Interviewer: The target is ClpS from Rhodospirillales, the adapter protein of the ATP-dependent Clp protease.

Its sequence: MSDGDKRKGDGRDDDGGRKGGGETPNTGVVIKARPKTRKPAMYKVLMLNDDYTPMEFVVHVLERFFQKNRDEATQIMLHVHRRGVGVCGVFTYEVAETKVTQVMDLARQNQHPLQCTIEKE

The starting nanobody: QWQLVESGGGLVQAGGSLRLSCTASGFTISNKVMGWYRQTAGNEREWVAWITTGGSTGYADSVKGRFTISRDNAKNTVYLQMNSLKPEDTAVYYCAAVITDVERRRTDYYWGQGTPVTVSS

A model of the two together, with the target as the first chain:
Amino acid sequence: MSDGDKRKGDGRDDDGGRKGGGETPNTGVVIKARPKTRKPAMYKVLMLNDDYTPMEFVVHVLERFFQKNRDEATQIMLHVHRRGVGVCGVFTYEVAETKVTQVMDLARQNQHPLQCTIEKE
Amino acid sequence: QWQLVESGGGLVQAGGSLRLSCTASGFTISNKVMGWYRQTAGNEREWVAWITTGGSTGYADSVKGRFTISRDNAKNTVYLQMNSLKPEDTAVYYCAAVITDVERRRTDYYWGQGTPVTVSS
């Protein structure tokens, strides 16, 4: 269970199947082996509360960099304000690092101490 | 199984200091954002401080300059140094590891049992 790529009854399909046999590997079941590609590890971007960054700035960041609509961004902002930490989104490592850099750069340009970090999911 | 155990609480005179410790077992804190929270009777838990995996910290305004959160990943322990204590700091103090439940779309917390702190005037 788990892992995506379980096979149904046996057929073989991946390496071009059987060759030279009269039967193609077209058994009506396609089983894709996972080892051909590896799943990328996913990372959460966490936003961390401070008592100084304006709430509207936090909402703006969530809308601009995390594709949240106003209602979603407001709910995440309130959660961070009340509980200290909140999830902004889940991405591959490189995208998550880019998001953190973008948020931190914009915050510093606007003289806000807002911080984000990533954590492996 | 995960466990967080706080220690170091007690009775102290106003102006005094205490150092709380929180030791984790069953998981490593090295890849977790950790926090301290406190609760008085009849009220919700209040965020006090967070510390990221890289060692960045943040504090509620009511404790900034008096409290210091730190981590020692080798001992799997988080600390809260509390200086210049006031009667208003009287509460049960809880350590927490930040947990994200993507299915529920929320940040959640794994909590310790709490350690009471009483600051007498």
């Amino acid at each position: 269970m788990s892992d995506g790529d379980k096979r149904k009854g046996d057929g073989r399909d991946d390496d071009g199947g059987r060759k030279g046999g009269g039967e193609t590997p077209n058994t009506g079941v396609v089983i894709k082996a996972r080892p051909k590609t590896r799943k990328p590890a996913m990372y959460k971007v966490l936003m961390l509360n401070d008592d100084y960054t304006p709430m509207e700035f936090v909402v703006h960041v969530l809308e601009r960099f995390f594709q949240k609509n106003r209602d979603e961004a407001t709910q995440i902002m309130l959660h961070v304000h009340r509980r200290g930490v909140g999830v902004c989104g889940v991405f591959t490592y490189e995208v998550a690092e880019t998001k953190v850099t973008q948020v931190m750069d914009l915050a510093r340009q606007n003289q806000h101490p807002l911080q984000c970090t990533i954590e492996k999911e | 199984q995960w466990q967080l155990v706080e220690s170091g609480g007690g009775l102290v005179q106003a102006g005094g200091s205490l150092r709380l410790s929180c030791t984790a077992s069953g998981f490593t804190i090295s890849n977790k954002v950790m926090g301290w929270y406190r609760q008085t009777a009849g009220n919700e838990r209040e965020w006090v401080a967070w510390i990221t995996t890289g060692g960045s910290t943040g504090y509620a305004d009511s404790v900034k300059g008096r409290f210091t959160i730190s981590r020692d990943n080798a001992k799997n322990t988080v600390y809260l140094q509390m200086n210049s204590l006031k009667p208003e700091d009287t509460a049960v103090y809880y350590c927490a590891a930040v947990i994200t439940d993507v299915e529920r779309r929320r940040t959640d917390y794994y909590w310790g049992q709490g350690t009471p702190v009483t600051v007498s005037s």

What is the site like?

Designer: It spans strands bearing the target's K44, L48, V85 and V87, a helix with H79 and R83, and nearby loops. All structures and binding effects here are computed, not measured. Numbering runs sequentially along each chain, without an antibody scheme.

Interviewer: The first candidate changes the binder's CDR3: R to E at position 105 and Y to L at position 109. The start has no reliable pose to supply old contacts. Does the pair disrupt association?

Designer: No, predicted association is greatly promoted, and both replacements carry forward. E105 forms a salt bridge with target K68, while L109 grazes target R83. Reversing the charge may help, as may shrinking residue 109, but their effects aren't separated.

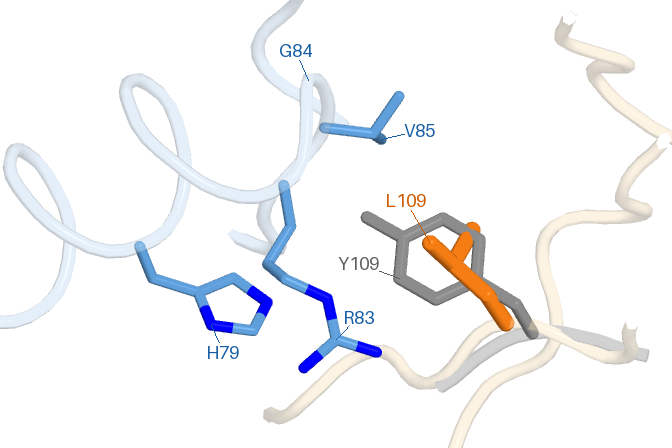
Y to L at position 109, with the old side chain gray, the new one orange, and target H79, R83, G84 and V85 blue. Throughout, dashed lines are the polar contacts of just the one model drawn; the text follows the consensus of the predictions, so the two can differ.

Interviewer: In CDR1, K32 lightly touches target E119. Which way does binding move with K to A at position 32?

Designer: Sharply downward, in the prediction. A32 makes no steady contact, and the binder adopts a different pose. The lysine's charge may help orient it despite the light contact.

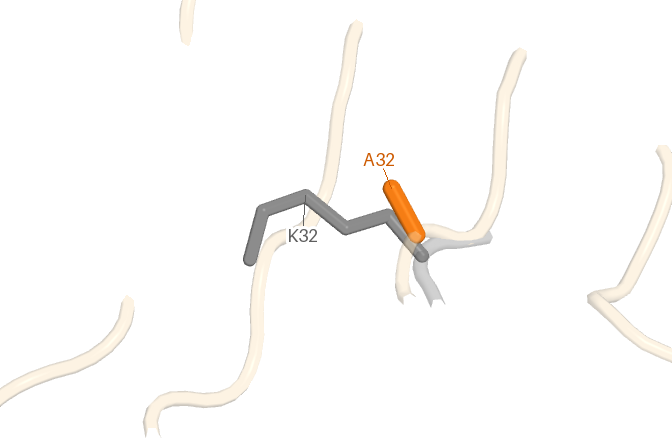
K to A at position 32, with the old binder laid onto the new pose and no target residue close enough to draw.

Interviewer: In CDR3, T100 hydrogen-bonds to target K44 and rests against K44 and V87, while L109 grazes target R83. Do T to I at position 100 and L to Y at position 109 improve binding?

Designer: No, predicted binding is far worse, with no dependable pose. Both replacements add bulk, and either could be responsible.

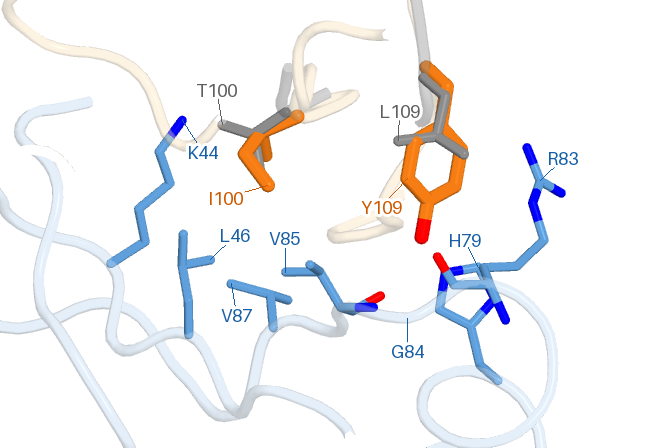
T to I at position 100 and L to Y at position 109, laid onto the earlier pose near target K44, R83 and V87.

Interviewer: Take T to I at position 100 alone, beside target K44 and V87. Is that a poorer binder than the best design so far?

Designer: Yes, it is predicted to be far poorer, again without a reliable pose. Isoleucine branches like threonine but is larger and lacks the hydroxyl, so the hydrogen bond or a close fit probably matters.

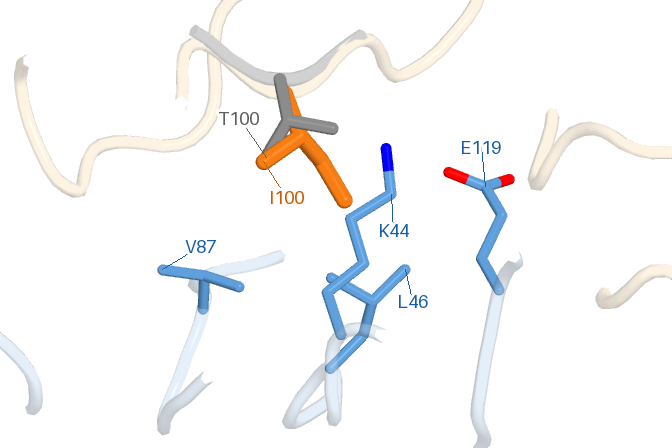
T to I at position 100, laid onto the earlier pose near target K44, L46, V87 and E119.

Interviewer: V98, early in CDR3, sits against target V85. Should V to L at position 98 go into affinity maturation?

Designer: No, it is expected to undermine binding severely, and no convincing pose emerges. Leucine is also hydrophobic, so its longer, differently branched shape is the likely problem.

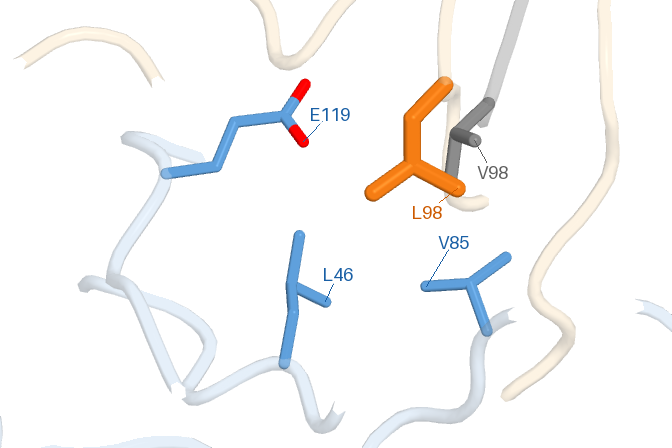
V to L at position 98, with target L46, V85 and E119.

Interviewer: The binder's E105 has that salt bridge with target K68. Does E to L at position 105 disrupt association?

Designer: No, modelled association is much stronger, making this the best design so far. L105 lies against target V87, and the binder's V102 gains contact with target V90. Covering these hydrophobic strand residues plausibly outweighs a salt bridge that competes with water.

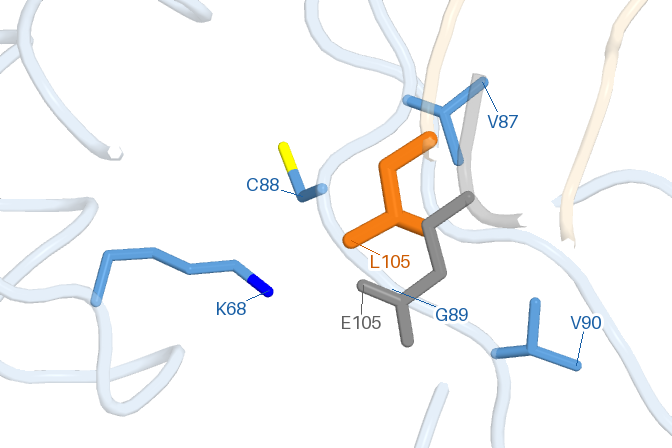
E to L at position 105, with target K68, V87, C88, G89 and V90.

Interviewer: In CDR2, W50 contacts target L48 and Q115 and hydrogen-bonds to the backbone of N49. Where does W to F at position 50 take binding?

Designer: Predicted binding falls steeply. F50 has no lasting contact, although the binder's T57 gains a backbone hydrogen bond to target Q115. Phenylalanine lacks tryptophan's reach and ring NH, so being aromatic seems insufficient.

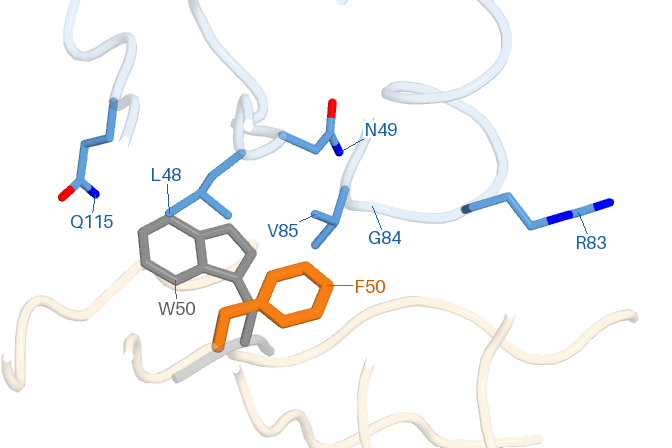
W to F at position 50, with target L48, N49, G84, V85 and Q115.

Interviewer: In CDR3, R106 leans on target H79, near the like charge of target R83. Its neighbour T107 touches target H79 and G86, hydrogen-bonding to H79 through backbone and side chain, and to the V85 backbone. Do R to P at position 106 and T to V at position 107 strengthen binding?

Designer: No, computed binding is far weaker, and the pose is uncertain. Proline may distort the loop, while valine removes a hydroxyl. This candidate can't apportion the blame.

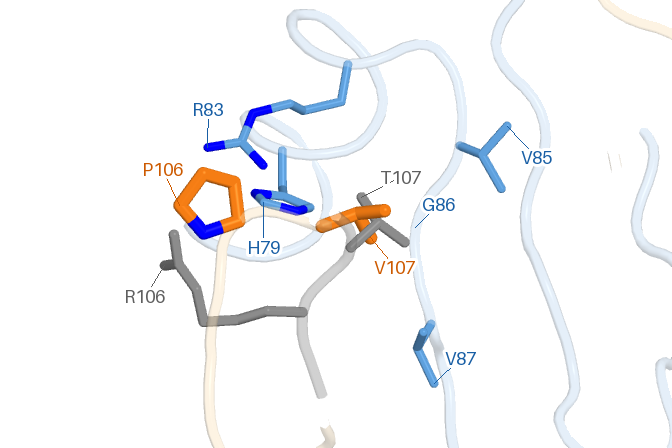
R to P at position 106 and T to V at position 107, laid onto the earlier pose near target H79, R83, V85 and G86.

Interviewer: CDR2's T52 rests on target L48 and T117. Does T to D at position 52 give a poorer binder?

Designer: Yes, a poorer one by prediction. D52 keeps T117 but loses L48, which the binder's V33 now touches. A carboxylate probably suits that leucine less than threonine's methyl group does.

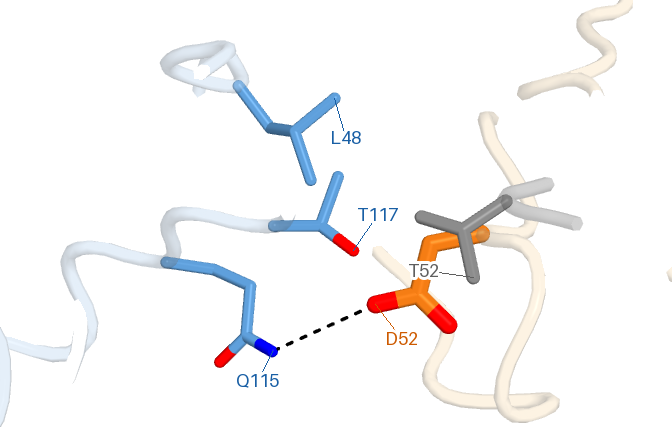
T to D at position 52, with target L48, Q115 and T117.

Interviewer: The binder's T100 still hydrogen-bonds to target K44 and touches V87. Is T to Y at position 100 worth taking forward?

Designer: No, it is predicted to damage binding badly, leaving no trustworthy pose. Tyrosine carries its hydroxyl much farther out. Together with isoleucine, it suggests that this position needs a small side chain.

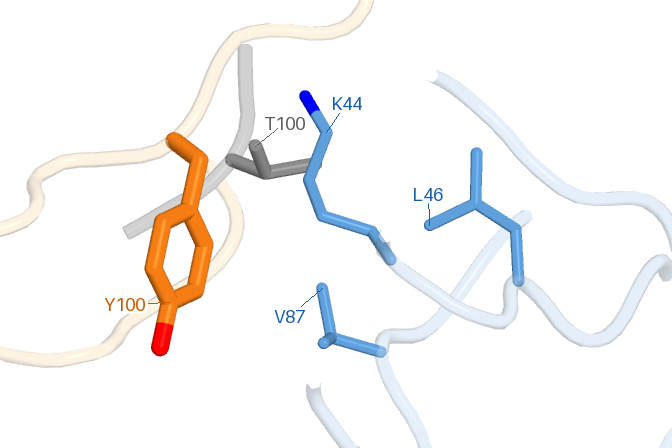
T to Y at position 100, laid onto the earlier pose near target K44, L46 and V87.

Interviewer: Back to the binder's W50, against target L48, N49 and Q115. Does W to M at position 50 disrupt association?

Designer: Yes, modelled association is heavily disrupted. M50 contacts target G84 and V85 instead, and framework W47 loses target D50. A flexible chain apparently can't stand in for the broad ring and its hydrogen bond.

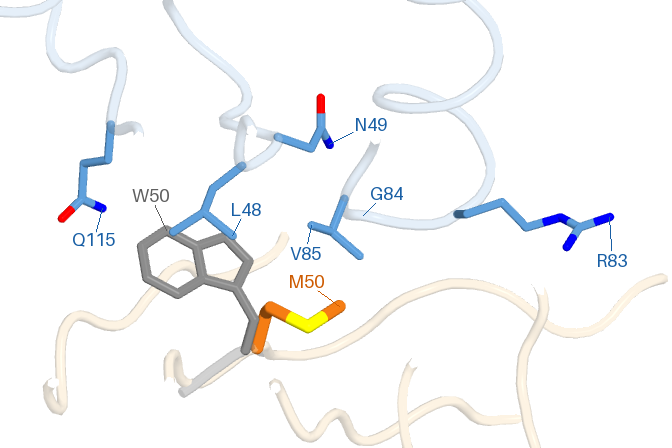
W to M at position 50, with target L48, N49, G84, V85 and Q115.

Interviewer: The binder's T107 hydrogen-bonds to target H79 and V85 and touches G86. In which direction does T to V at position 107 alone shift binding?

Designer: Upward: predicted binding improves, and this becomes the best design so far. V107 keeps the backbone hydrogen bond to H79 and nestles against target R83, V85 and G86. Nonpolar packing seems to more than repay the hydroxyl's lost bonds. That points to proline as the trouble in the earlier pair.

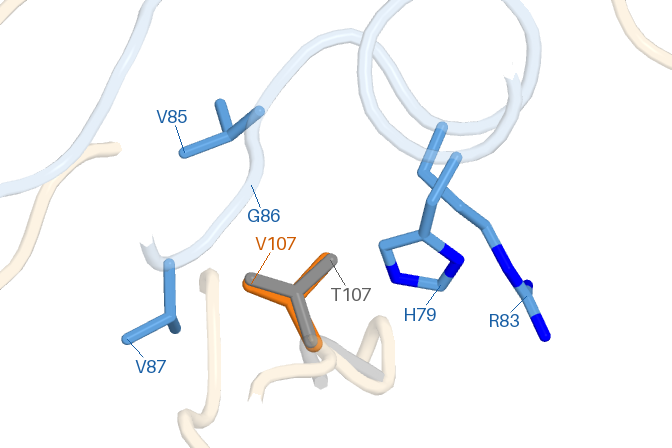
T to V at position 107, with the old binder laid onto the new pose near target H79, R83, V85 and G86.

Interviewer: CDR3's V102 contacts target K44, V90 and E121, while W50 meets target L48, N49 and Q115. Does combining W to M at position 50 with V to K at position 102 improve binding?

Designer: No, it is expected to be far worse. M50 again shifts to target G84 and V85, and K102 only brushes E121. The binder's R106 loses target H79, while its T57 gains a backbone hydrogen bond to target Q115. Methionine alone is already unfavorable, so lysine's share is unclear.

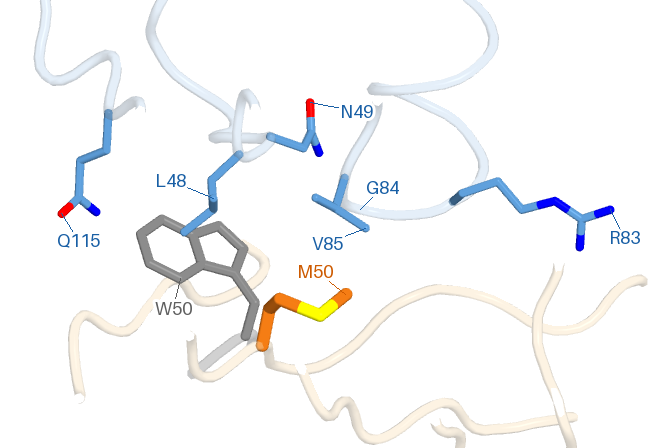
W to M at position 50, with target L48, N49, R83, G84, V85 and Q115.

Interviewer: The binder's V98 touches target V85, and its L109 now rests against target R83. With V to T at position 98 and L to Y at position 109, is the candidate a poorer binder?

Designer: Yes, far poorer in the prediction, with no reliable pose. A hydroxyl beside V85 or a bulky ring beside R83 could each be costly.

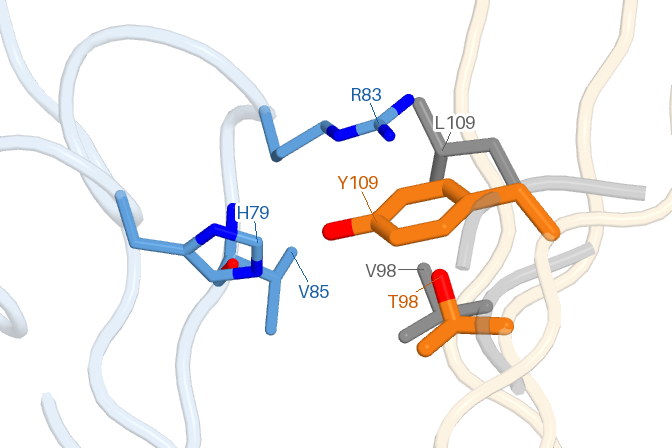
V to T at position 98 and L to Y at position 109, laid onto the earlier pose near target H79, R83 and V85.

Interviewer: With V107 in place, the binder's V98 still meets target V85. Does V to L at position 98 belong in affinity maturation on this background?

Designer: No, computed binding again drops sharply, without a dependable pose. The repeat supports a snug fit around valine.

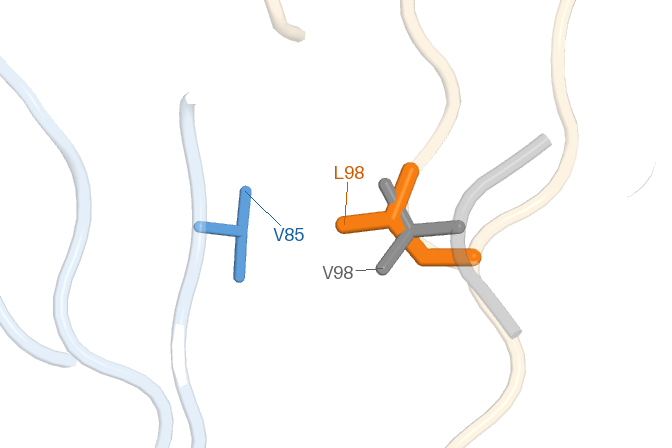
V to L at position 98, with target V85.

Interviewer: The binder's T52 lies against target L48 and T117. Does T to N at position 52 disrupt association?

Designer: Yes, predicted association weakens. N52 only skims both residues. Asparagine is neutral, so charge alone is unlikely to explain aspartate's result; both lack threonine's compact branch and methyl group.

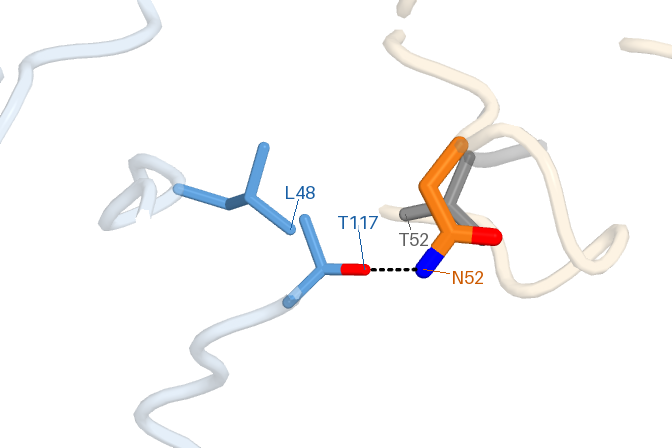
T to N at position 52, with target L48 and T117.

Interviewer: Which design ranks best overall?

Designer: The one with R to L at position 105, T to V at position 107 and Y to L at position 109. It is predicted to bind far better than the start, with a confidently modelled interface.

Its sequence: QWQLVESGGGLVQAGGSLRLSCTASGFTISNKVMGWYRQTAGNEREWVAWITTGGSTGYADSVKGRFTISRDNAKNTVYLQMNSLKPEDTAVYYCAAVITDVERLRVDLYWGQGTPVTVSS

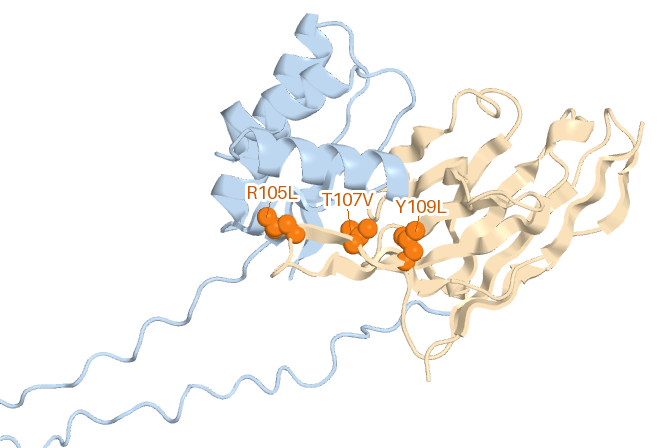
The whole final complex, with the target pale blue, the binder pale orange and side chains that differ from the start as orange spheres.

Interviewer: What does this target want from a binder?

Designer: The predictions favor aliphatic CDR3 side chains: V98 and V107 against target V85, L105 against target V87, V102 against target V90, and L109 along target R83. They also favor a small hydrogen-bonding residue, T100, beside target K44. In CDR2, W50 and T52 cover target L48, with tryptophan also bonding to the target's N49 backbone. Framework Y37, W47 and D61 add contacts around target R83 and the N49 to Y52 loop, though no replacement tests them.

The predictions argue against extra bulk at binder positions 98 and 100, phenylalanine or methionine at 50, aspartate or asparagine at 52, alanine at 32 and, probably, proline at 106.